# Mutating an antibody against a bacterial growth inhibitor

The target, a bacterial growth inhibitor: MPLTFHPHPGMVLICDFNTGFKAPEMIKRRPVVVISPRPRRTNQLCTIVPLSTTAPNPVEPFHHRMDRRSLPGKLARKETWAKCDMLATVSLERLDRVMVGKEPTGKRIYIAQQVLDEDFEAIRRGVMIALGVINPA

The starting antibody Fv, with heavy (HC) and light (LC) chains each numbered sequentially: VH: QITLKESGPTLVKPTQTLTLTCTFSGFDFDTDIAYISWIRQPPGKALEWLASIDWDDDKENNPSLKSRLTVTKDTSKNQVVLTMTNMDPVDTATYYCARGSYVSANILIMGVWGQGTLVTVSS VL: DIQMTQSPSSLSTSVGDRVTITCRASQGIYYFLAWYQQKPGKAPKLLIYAASNLHSGVASRFSGSGSGTDFTFTISSLQPEDVATYFCQQDMSYPFTFGQGTKLEIK

Computed backbone of the complex, before any changes:
């Protein structure tokens, strides 16, 4: 279901990486966290950090283990990592909301849950580390 | 009105493969964002979660039994099937299927259970 | 795996008494906890979800509280039909795990 709005920073969405991405880049439909602010004039782009249930080995300073409460639906049921070095700017056309249920009427329920502030801050810090803007502690 | 019913053999010999079917009604598995779990309970003991399959065909197996378990669905027949290989007397238990659903963003409930079927593994 | 430890393992009390059962998780599970009732020969029945929310159709004498690792289930005034075994279950991480149960009887 395509988005009808420009995503807010901290939102968890599903991103389609299938077209134009090549391993070891992210290459499947994956959950992501939006990290870019909403522009005053929409440009149909946002910057995201992918989430993965594959634990990094080794864990690097730009990896962040997510709080389960930040994650919607079945994503909350597995240890999930933000891989902040794999940030990308993508078209809004690649993004979908997470579907979490259905009303008794048959209408699909979508959610655009925002991560907890602590997770968002940790992800932004991970990105700055990955870009060499700040040093790991 | 959502209902689930387990069916399959009640007696299995050691080493045989168990196949159990959960037949459901009152919801559409694919469109209702449903989640079916298999749970067993040995006589007088705690419940043990075995496996789950969701509307999106994502599957989870209990790691202690992972190589023995297969869960599949046939939504045209309103069925979910559990296969468990190499049965042993310790696998004697009542086997339940249960329907899970999300009541909010990340809150899951297992609100509807089948009646259960006792499977005895014995020579 | 997350272990769920219930206390007490059995309890005998009188109709009208307040019943309290506790459940402890081996690691933090936030609010990802459910309570079930099971009568002999029957399937479990969901009573409480997300630690404190009463499932639809469940009597208001049942309640739950707690978060993190320590959780409490309460029956405010025990009724004869409440004779059962009660289980907690975590649903934060696979494998989902259950407590060993508390058998509740009437004196």
């Amino acid at each position: 279901m395509p988005l009808t709005f420009h995503p807010h920073p901290g939102m968890v969405l599903i991103c389609d990486f299938n077209t134009g991405f090549k391993a070891p880049e992210m290459i499947k439909r994956r959950p992501v966290v939006v990290i870019s602010p909403r522009p005053r004039r929409t440009n149909q782009l946002c910057t995201i950090v992918p989430l993965s249930t594959t634990a990094p080995n080794p864990v690097e300073p730009f990896h962040h283990r997510m709080d389960r409460r930040s994650l919607p639906g079945k994503l909350a049921r597995k240890e999930t990592w933000a891989k902040c070095d794999m940030l990308a700017t993508v078209s809004l056309e690649r993004l979908d909301r997470v579907m979490v249920g259905k009303e008794p009427t048959g209408k699909r329920i979508y959610i655009a849950q925002q991560v907890l502030d602590e997770d968002f801050e940790a992800i932004r810090r991970g990105v700055m580390i990955a870009l060499g803007v700040i040093n790991p502690a | 009105q959502i209902t689930l019913k387990e069916s399959g053999p009640t007696l299995v010999k050691p080493t045989q493969t168990l196949t159990l079917t959960c037949t459901f009604s009152g919801f559409d598995f694919d469109t209702d964002i449903a989640y079916i779990s298999w749970i067993r309970q040995p006589p007088g003991k705690a419940l043990e979660w075995l496996a789950s399959i969701d509307w999106d065909d994502d599957k989870e197996n209990n790691p202690s039994l992972k190589s023995r378990l297969t869960v599949t669905k046939d939504t045209s027949k309103n069925q979910v099937v559990l296969t468990m290989t190499n049965m042993d007397p310790v696998d004697t238990a009542t086997y339940y299927c249960a329907r899970g659903s999300y009541v909010s963003a990340n809150i899951l409930i297992m609100g509807v259970w089948g009646q259960g079927t006792l499977v005895t593994v014995s020579s | 795996d997350i272990q769920m430890t219930q206390s007490p393992s059995s309890l005998s009390t009188s109709v009208g008494d307040r019943v309290t059962i506790t459940c402890r998780a081996s690691q933090g599970i936030y609010y990802f906890l459910a309570w079930y009732q099971q009568k002999p020969g029957k399937a479990p029945k969901l009573l409480i979800y997300a630690a404190s929310n009463l499932h639809s159709g469940v009597a208001s004498r049942f309640s739950g509280s707690g978060s993190g690792t320590d959780f409490t289930f309460t029956i405010s005034s025990l009724q004869p039909e409440d004779v059962a075994t009660y289980f907690c279950q975590q649903d934060m991480s696979y494998p989902f795990t259950f407590g060993q149960g508390t058998k509740l009887e009437i004196k």

All structures and binding effects described here were computed rather than measured.

## Mutant 1

Changing V to S at HC position 103, in CDR-H3, was predicted to be advantageous. Valine had made no lasting contact, and serine only grazed target V100, so the benefit may have been indirect. HC Y102 traded a hydrogen bond to the backbone of target K74 for packing against that residue, while LC F32 gained contact with target A76. This became the running best.

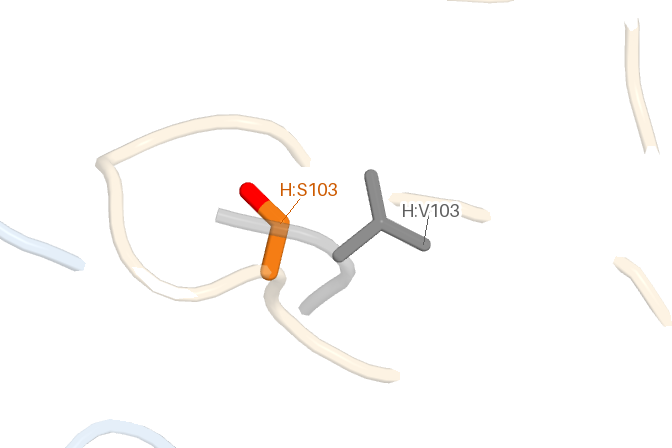
V to S at HC position 103, old side chain gray and new orange; target residues, blue in other close-ups, are too distant to appear. In every panel, a dashed line is a polar contact in that particular model; some don't hold up in repeat predictions, and the text doesn't count them.

## Mutant 2

With D to E at HC position 54 and S to L at HC position 104, the antibody was predicted to bind far worse. Glutamate kept the charge but lost the salt bridge to target K74, suggesting that length mattered. Position 104 stayed in marginal contact, and its share of the damage was unclear.

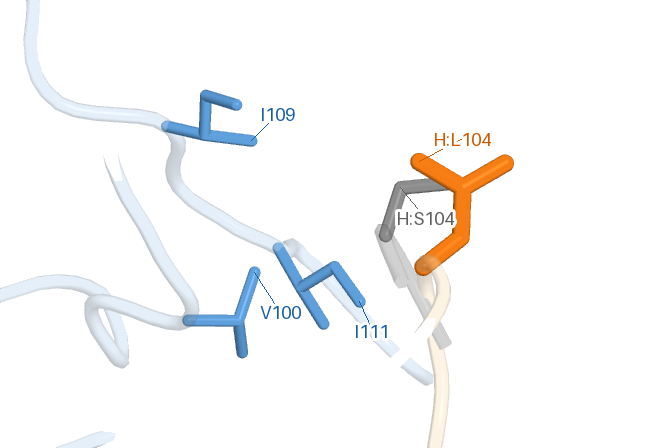
S to L at HC position 104, beside target V100, I109 and I111.

## Mutant 3

Y to W at LC position 30 plus D to E at LC position 91 was predicted to be severely damaging. The tyrosine had lain along target D67, R68 and R69, hydrogen bonding to D67, while the aspartate's backbone bonded to target R77. Either larger replacement might have fitted poorly, but the complex could not be modelled reliably.

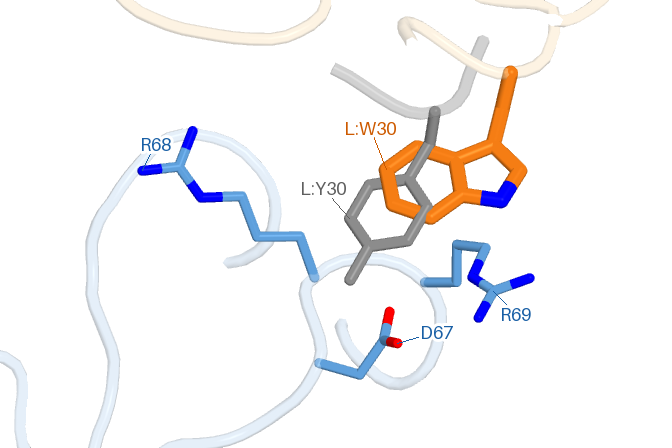
Y to W at LC position 30, with target D67, R68 and R69.

## Mutant 4

A mutant carrying S to I at HC position 104 and Y to W at LC position 94 was expected to be a weaker binder. Tryptophan rested against target R77 as tyrosine had, and isoleucine lost only a faint contact with target I111. These small differences did not explain the decline.

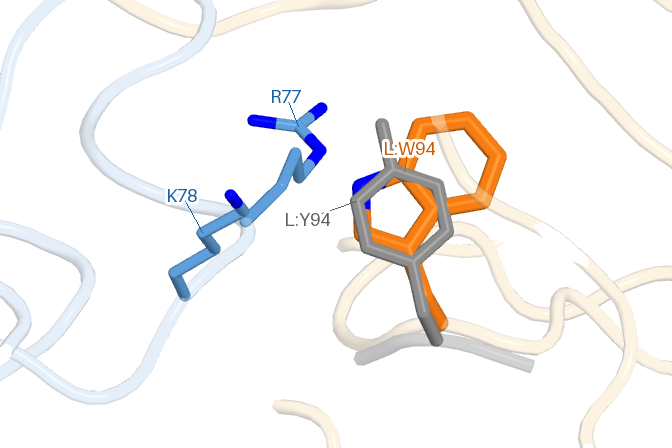
Y to W at LC position 94, near target R77 and K78.

## Mutant 5

Combining Y to P at LC position 31 with Y to K at LC position 94 was predicted to be very damaging. The tyrosines had leaned on target R69 and R77, respectively. No dependable binding arrangement emerged; proline may have distorted CDR-L1, or lysine may have been repelled by the arginine.

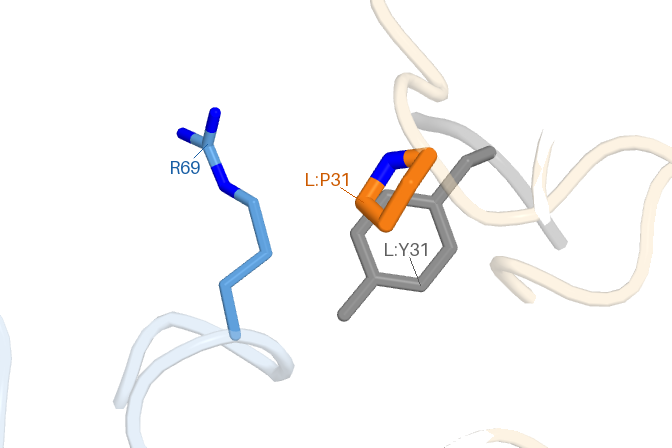
Y to P at LC position 31, next to target R69.

## Mutant 6

After a lone mutation, F to Y at LC position 32, the antibody was predicted to bind much worse. Phenylalanine had nestled among target R68, A76 and R77. The mutant's placement was uncertain, but since tyrosine adds only a hydroxyl, the site probably lacked room or a partner for that group.

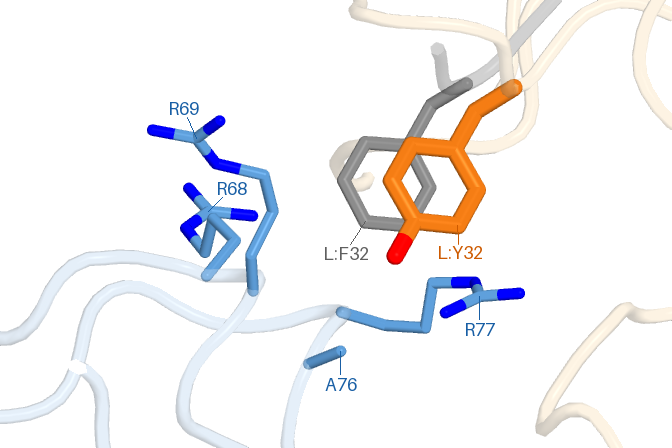
F to Y at LC position 32, among target R68, R69, A76 and R77.

## Mutant 7

S to W at HC position 104, paired with D to G at LC position 91, was expected to give a far weaker binder. The new contacts could not be established. Tryptophan may have crowded target V100, I109 and I111, which serine had merely skimmed, or glycine may have loosened the backbone that bonded to target R77.

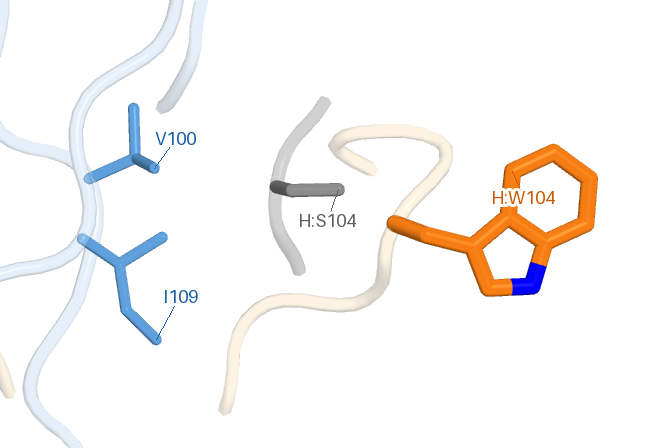
S to W at HC position 104, overlaid on the earlier design's pose, with target V100 and I109.

## Mutant 8

Together, D to F at HC position 54 and M to W at LC position 92 were predicted to be highly damaging. Phenylalanine touched target K74 but could not replace the salt bridge, a plausible cost. Tryptophan kept the contacts with target R68 and reached R69, while LC Y31 lost target R69 and LC F32 lost target A76. A new salt bridge between HC D58 and target K78 did not compensate.

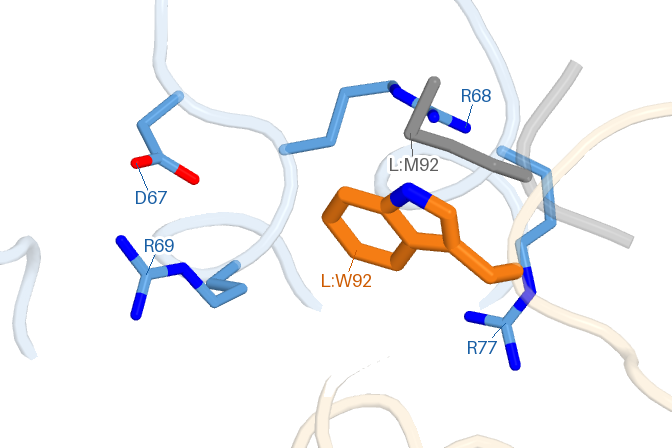
M to W at LC position 92, with target D67, R68, R69 and R77.

## Mutant 9

E to Q at HC position 60 was predicted to be tolerated, with little change in binding. The neutral amide gave up a salt bridge to target K78 and only brushed it, implying that this charge pair contributed little. The mutation was not carried forward.

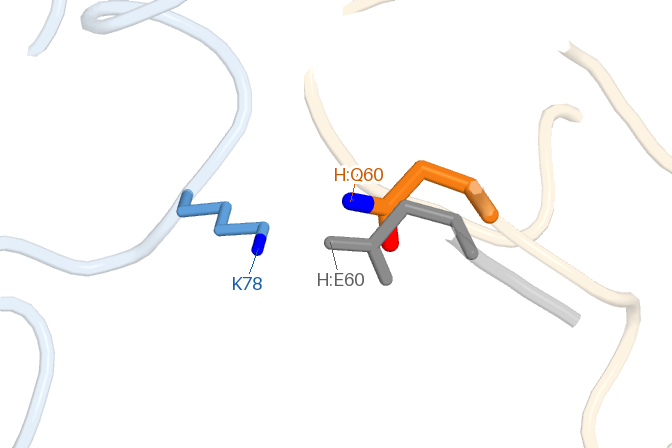
E to Q at HC position 60, beside target K78.

## Mutant 10

The mutant with I to F at HC position 33 and Y to L at HC position 35 was predicted to bind about as well as the running best. Phenylalanine, hydrophobic like isoleucine, covered the same target residues, M99, V100 and G101. Position 35 made no persistent contact before or after. Neither mutation was kept.

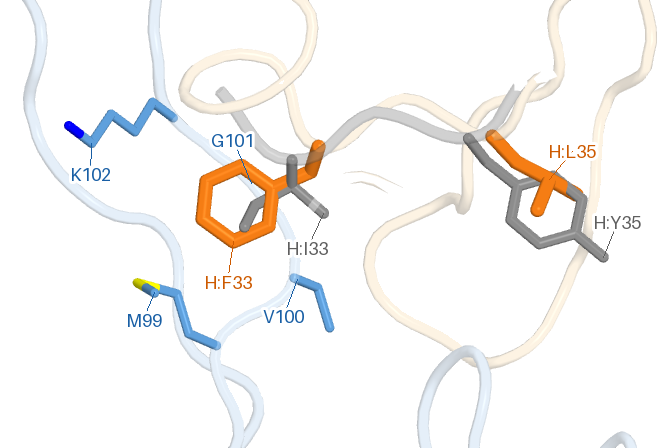
I to F at HC position 33 and Y to L at HC position 35, with target M99 through K102.

## Mutant 11

On its own, Y to D at LC position 30 was expected to produce a much weaker binder. It removed the ring spanning target D67, R68 and R69, and left no trustworthy model of the complex. An acid might seem suited to two arginines, but aspartate offers little packing surface and may have been repelled by D67.

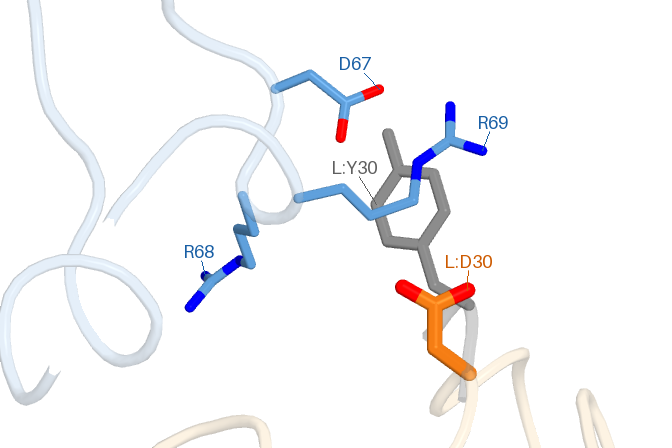
Y to D at LC position 30, near target D67, R68 and R69.

## Mutant 12

I to T at HC position 33 with N to W at HC position 106 was predicted to be severely damaging. The asparagine had hydrogen bonded to the backbone of target R69 and L71 while fitting against P72, G73 and A76, a role bulky tryptophan was unlikely to fill. Threonine may also have weakened packing along target M99 to G101, though the mutant's contacts remained unresolved.

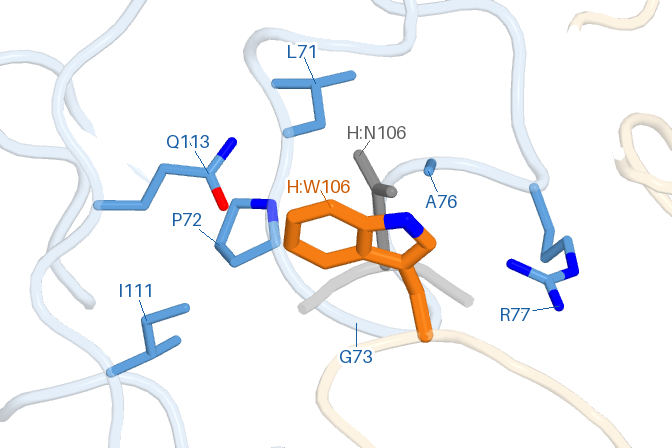
N to W at HC position 106, with target residues including L71, P72, G73, A76 and R77.

## Mutant 13

Carrying I to Y at HC position 33 and M to G at LC position 92, this mutant was predicted to bind far worse. Tyrosine lost contact with target V100, and glycine kept the backbone hydrogen bond to target R68 but had no side chain to lay against it. LC F32 also lost target A76. The reduced packing apparently outweighed a new salt bridge from HC D58 to target K78.

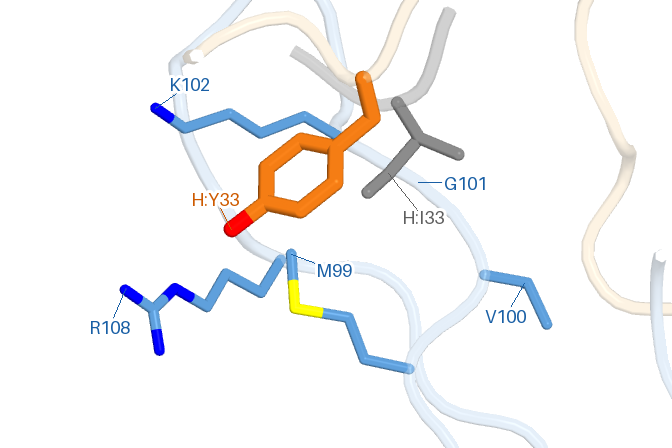
I to Y at HC position 33, with target M99 through K102 and R108.

## Mutant 14

A much weaker binder was expected from I to N at HC position 33 plus M to D at LC position 92. Both put polar groups where hydrophobic side chains had met the target, at M99 to G101 and at R68, respectively. Lost packing was a reasonable explanation, but the modelled complex was too uncertain to confirm it.

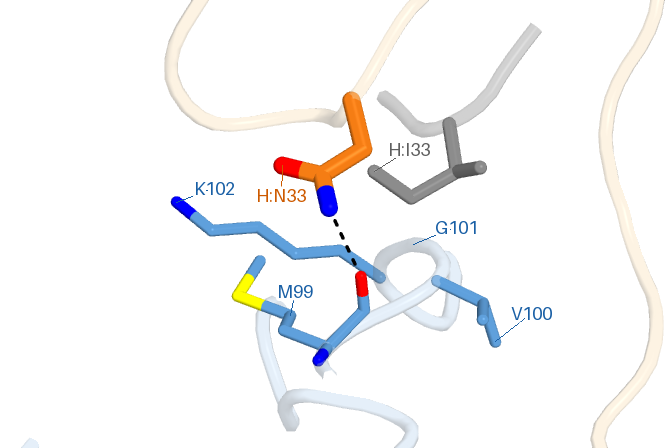
I to N at HC position 33, alongside target M99 through K102.

## Mutant 15

With A to P at HC position 105 and M to L at LC position 92, the antibody was predicted to bind better. In the running best, alanine had only skimmed target G73, V100 and I111. Proline restored a backbone-to-backbone hydrogen bond with G73 seen in the starting design, perhaps by stiffening CDR-H3. Leucine preserved both the packing and the backbone bond with target R68. The pair entered the running best, their separate contributions unknown.

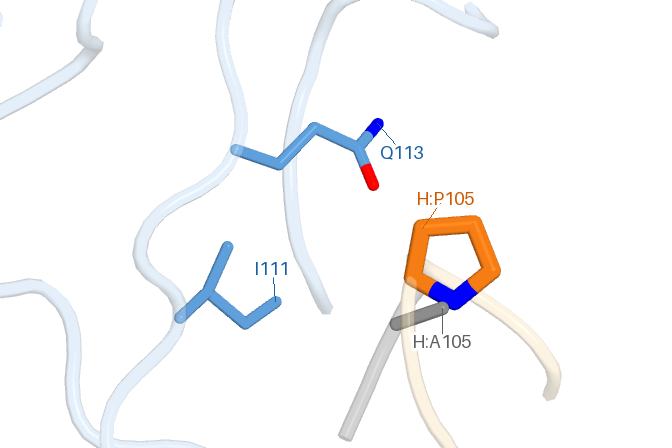
A to P at HC position 105, near target I111 and Q113.

## Mutant 16

T to P at HC position 31 and Y to F at HC position 102 were expected to make a stronger binder. Phenylalanine retained target G73 and K74 and added V100, a good match for a less polar ring. Target K102 lost its hydrogen bond from HC position 31 and its salt bridge with HC D32.

Meanwhile, HC I33 left target M99 and gained K102, HC W55 reached target V100, and HC D54 added packing against target K74. The new packing may have outweighed the lost polar bonds. Both mutations were carried forward.

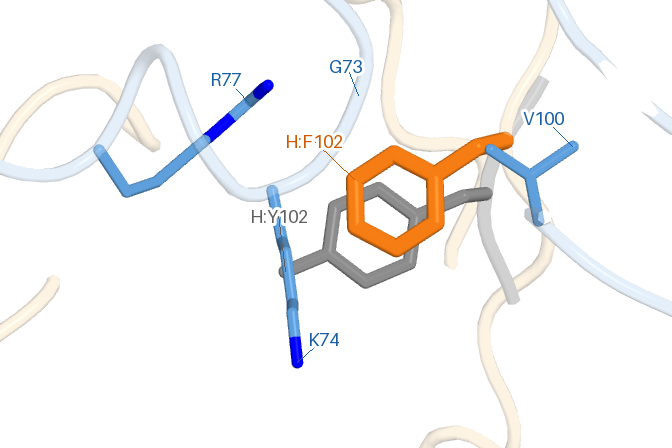
Y to F at HC position 102, with target G73, K74, R77 and V100.

## Mutant 17

Pairing D to K at HC position 54 with F to V at LC position 32 was predicted to be very damaging. Lysine put a positive charge where aspartate had paired with target K74, and valine removed the ring lying against target A76 and R77. Either could have been responsible, and the antibody could not be placed with confidence.

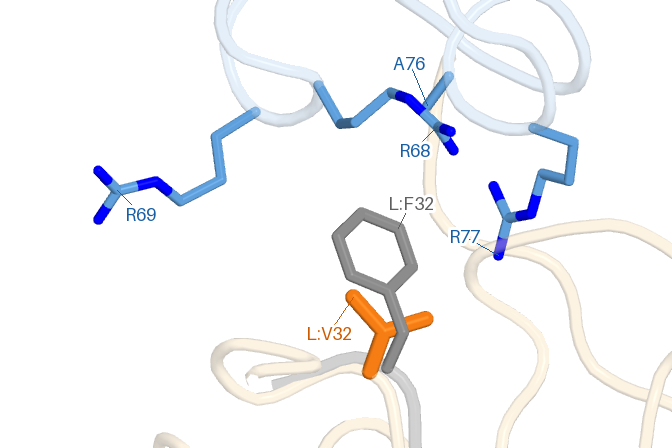
F to V at LC position 32, overlaid on the earlier design's pose, with target R68, R69, A76 and R77.

## The final design

Mutant 16 was the overall best and was predicted to bind far better than the start. It carried T to P at HC position 31, Y to F at HC position 102, V to S at HC position 103, A to P at HC position 105 and M to L at LC position 92.

Its sequence: VH: QITLKESGPTLVKPTQTLTLTCTFSGFDFDPDIAYISWIRQPPGKALEWLASIDWDDDKENNPSLKSRLTVTKDTSKNQVVLTMTNMDPVDTATYYCARGSFSSPNILIMGVWGQGTLVTVSS VL: DIQMTQSPSSLSTSVGDRVTITCRASQGIYYFLAWYQQKPGKAPKLLIYAASNLHSGVASRFSGSGSGTDFTFTISSLQPEDVATYFCQQDLSYPFTFGQGTKLEIK

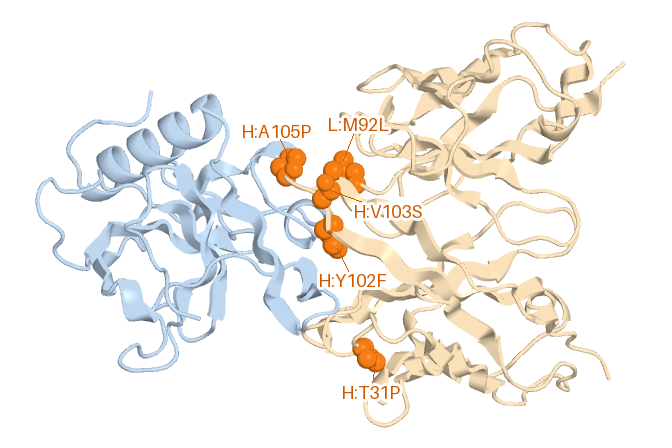
The whole final complex, target pale blue and binder pale orange, with side chains that differ from the start as orange spheres.

## What this target wants

The predictions favored aromatic and hydrophobic side chains against target R68, R69 and R77: tyrosines at LC 30, 31 and 94, phenylalanine at LC 32, and leucine or methionine at LC 92. They also favored keeping short polar residues, with HC D54 paired to target K74, LC D91 engaging target R77, and HC N106 bonding to the target backbone. HC 33 suited isoleucine or phenylalanine, while the charge at HC 60 appeared dispensable.

Predicted gains came from serine at HC 103 and, within paired mutations, from prolines at HC 31 and 105, phenylalanine at HC 102 and leucine at LC 92.

The clearest changes to avoid were aspartate at LC 30 and tyrosine at LC 32. With less certainty, because they were tested only in pairs, the predictions also disfavored replacing HC D54, HC N106 or LC D91, enlarging HC 104, and putting polar groups at HC 33.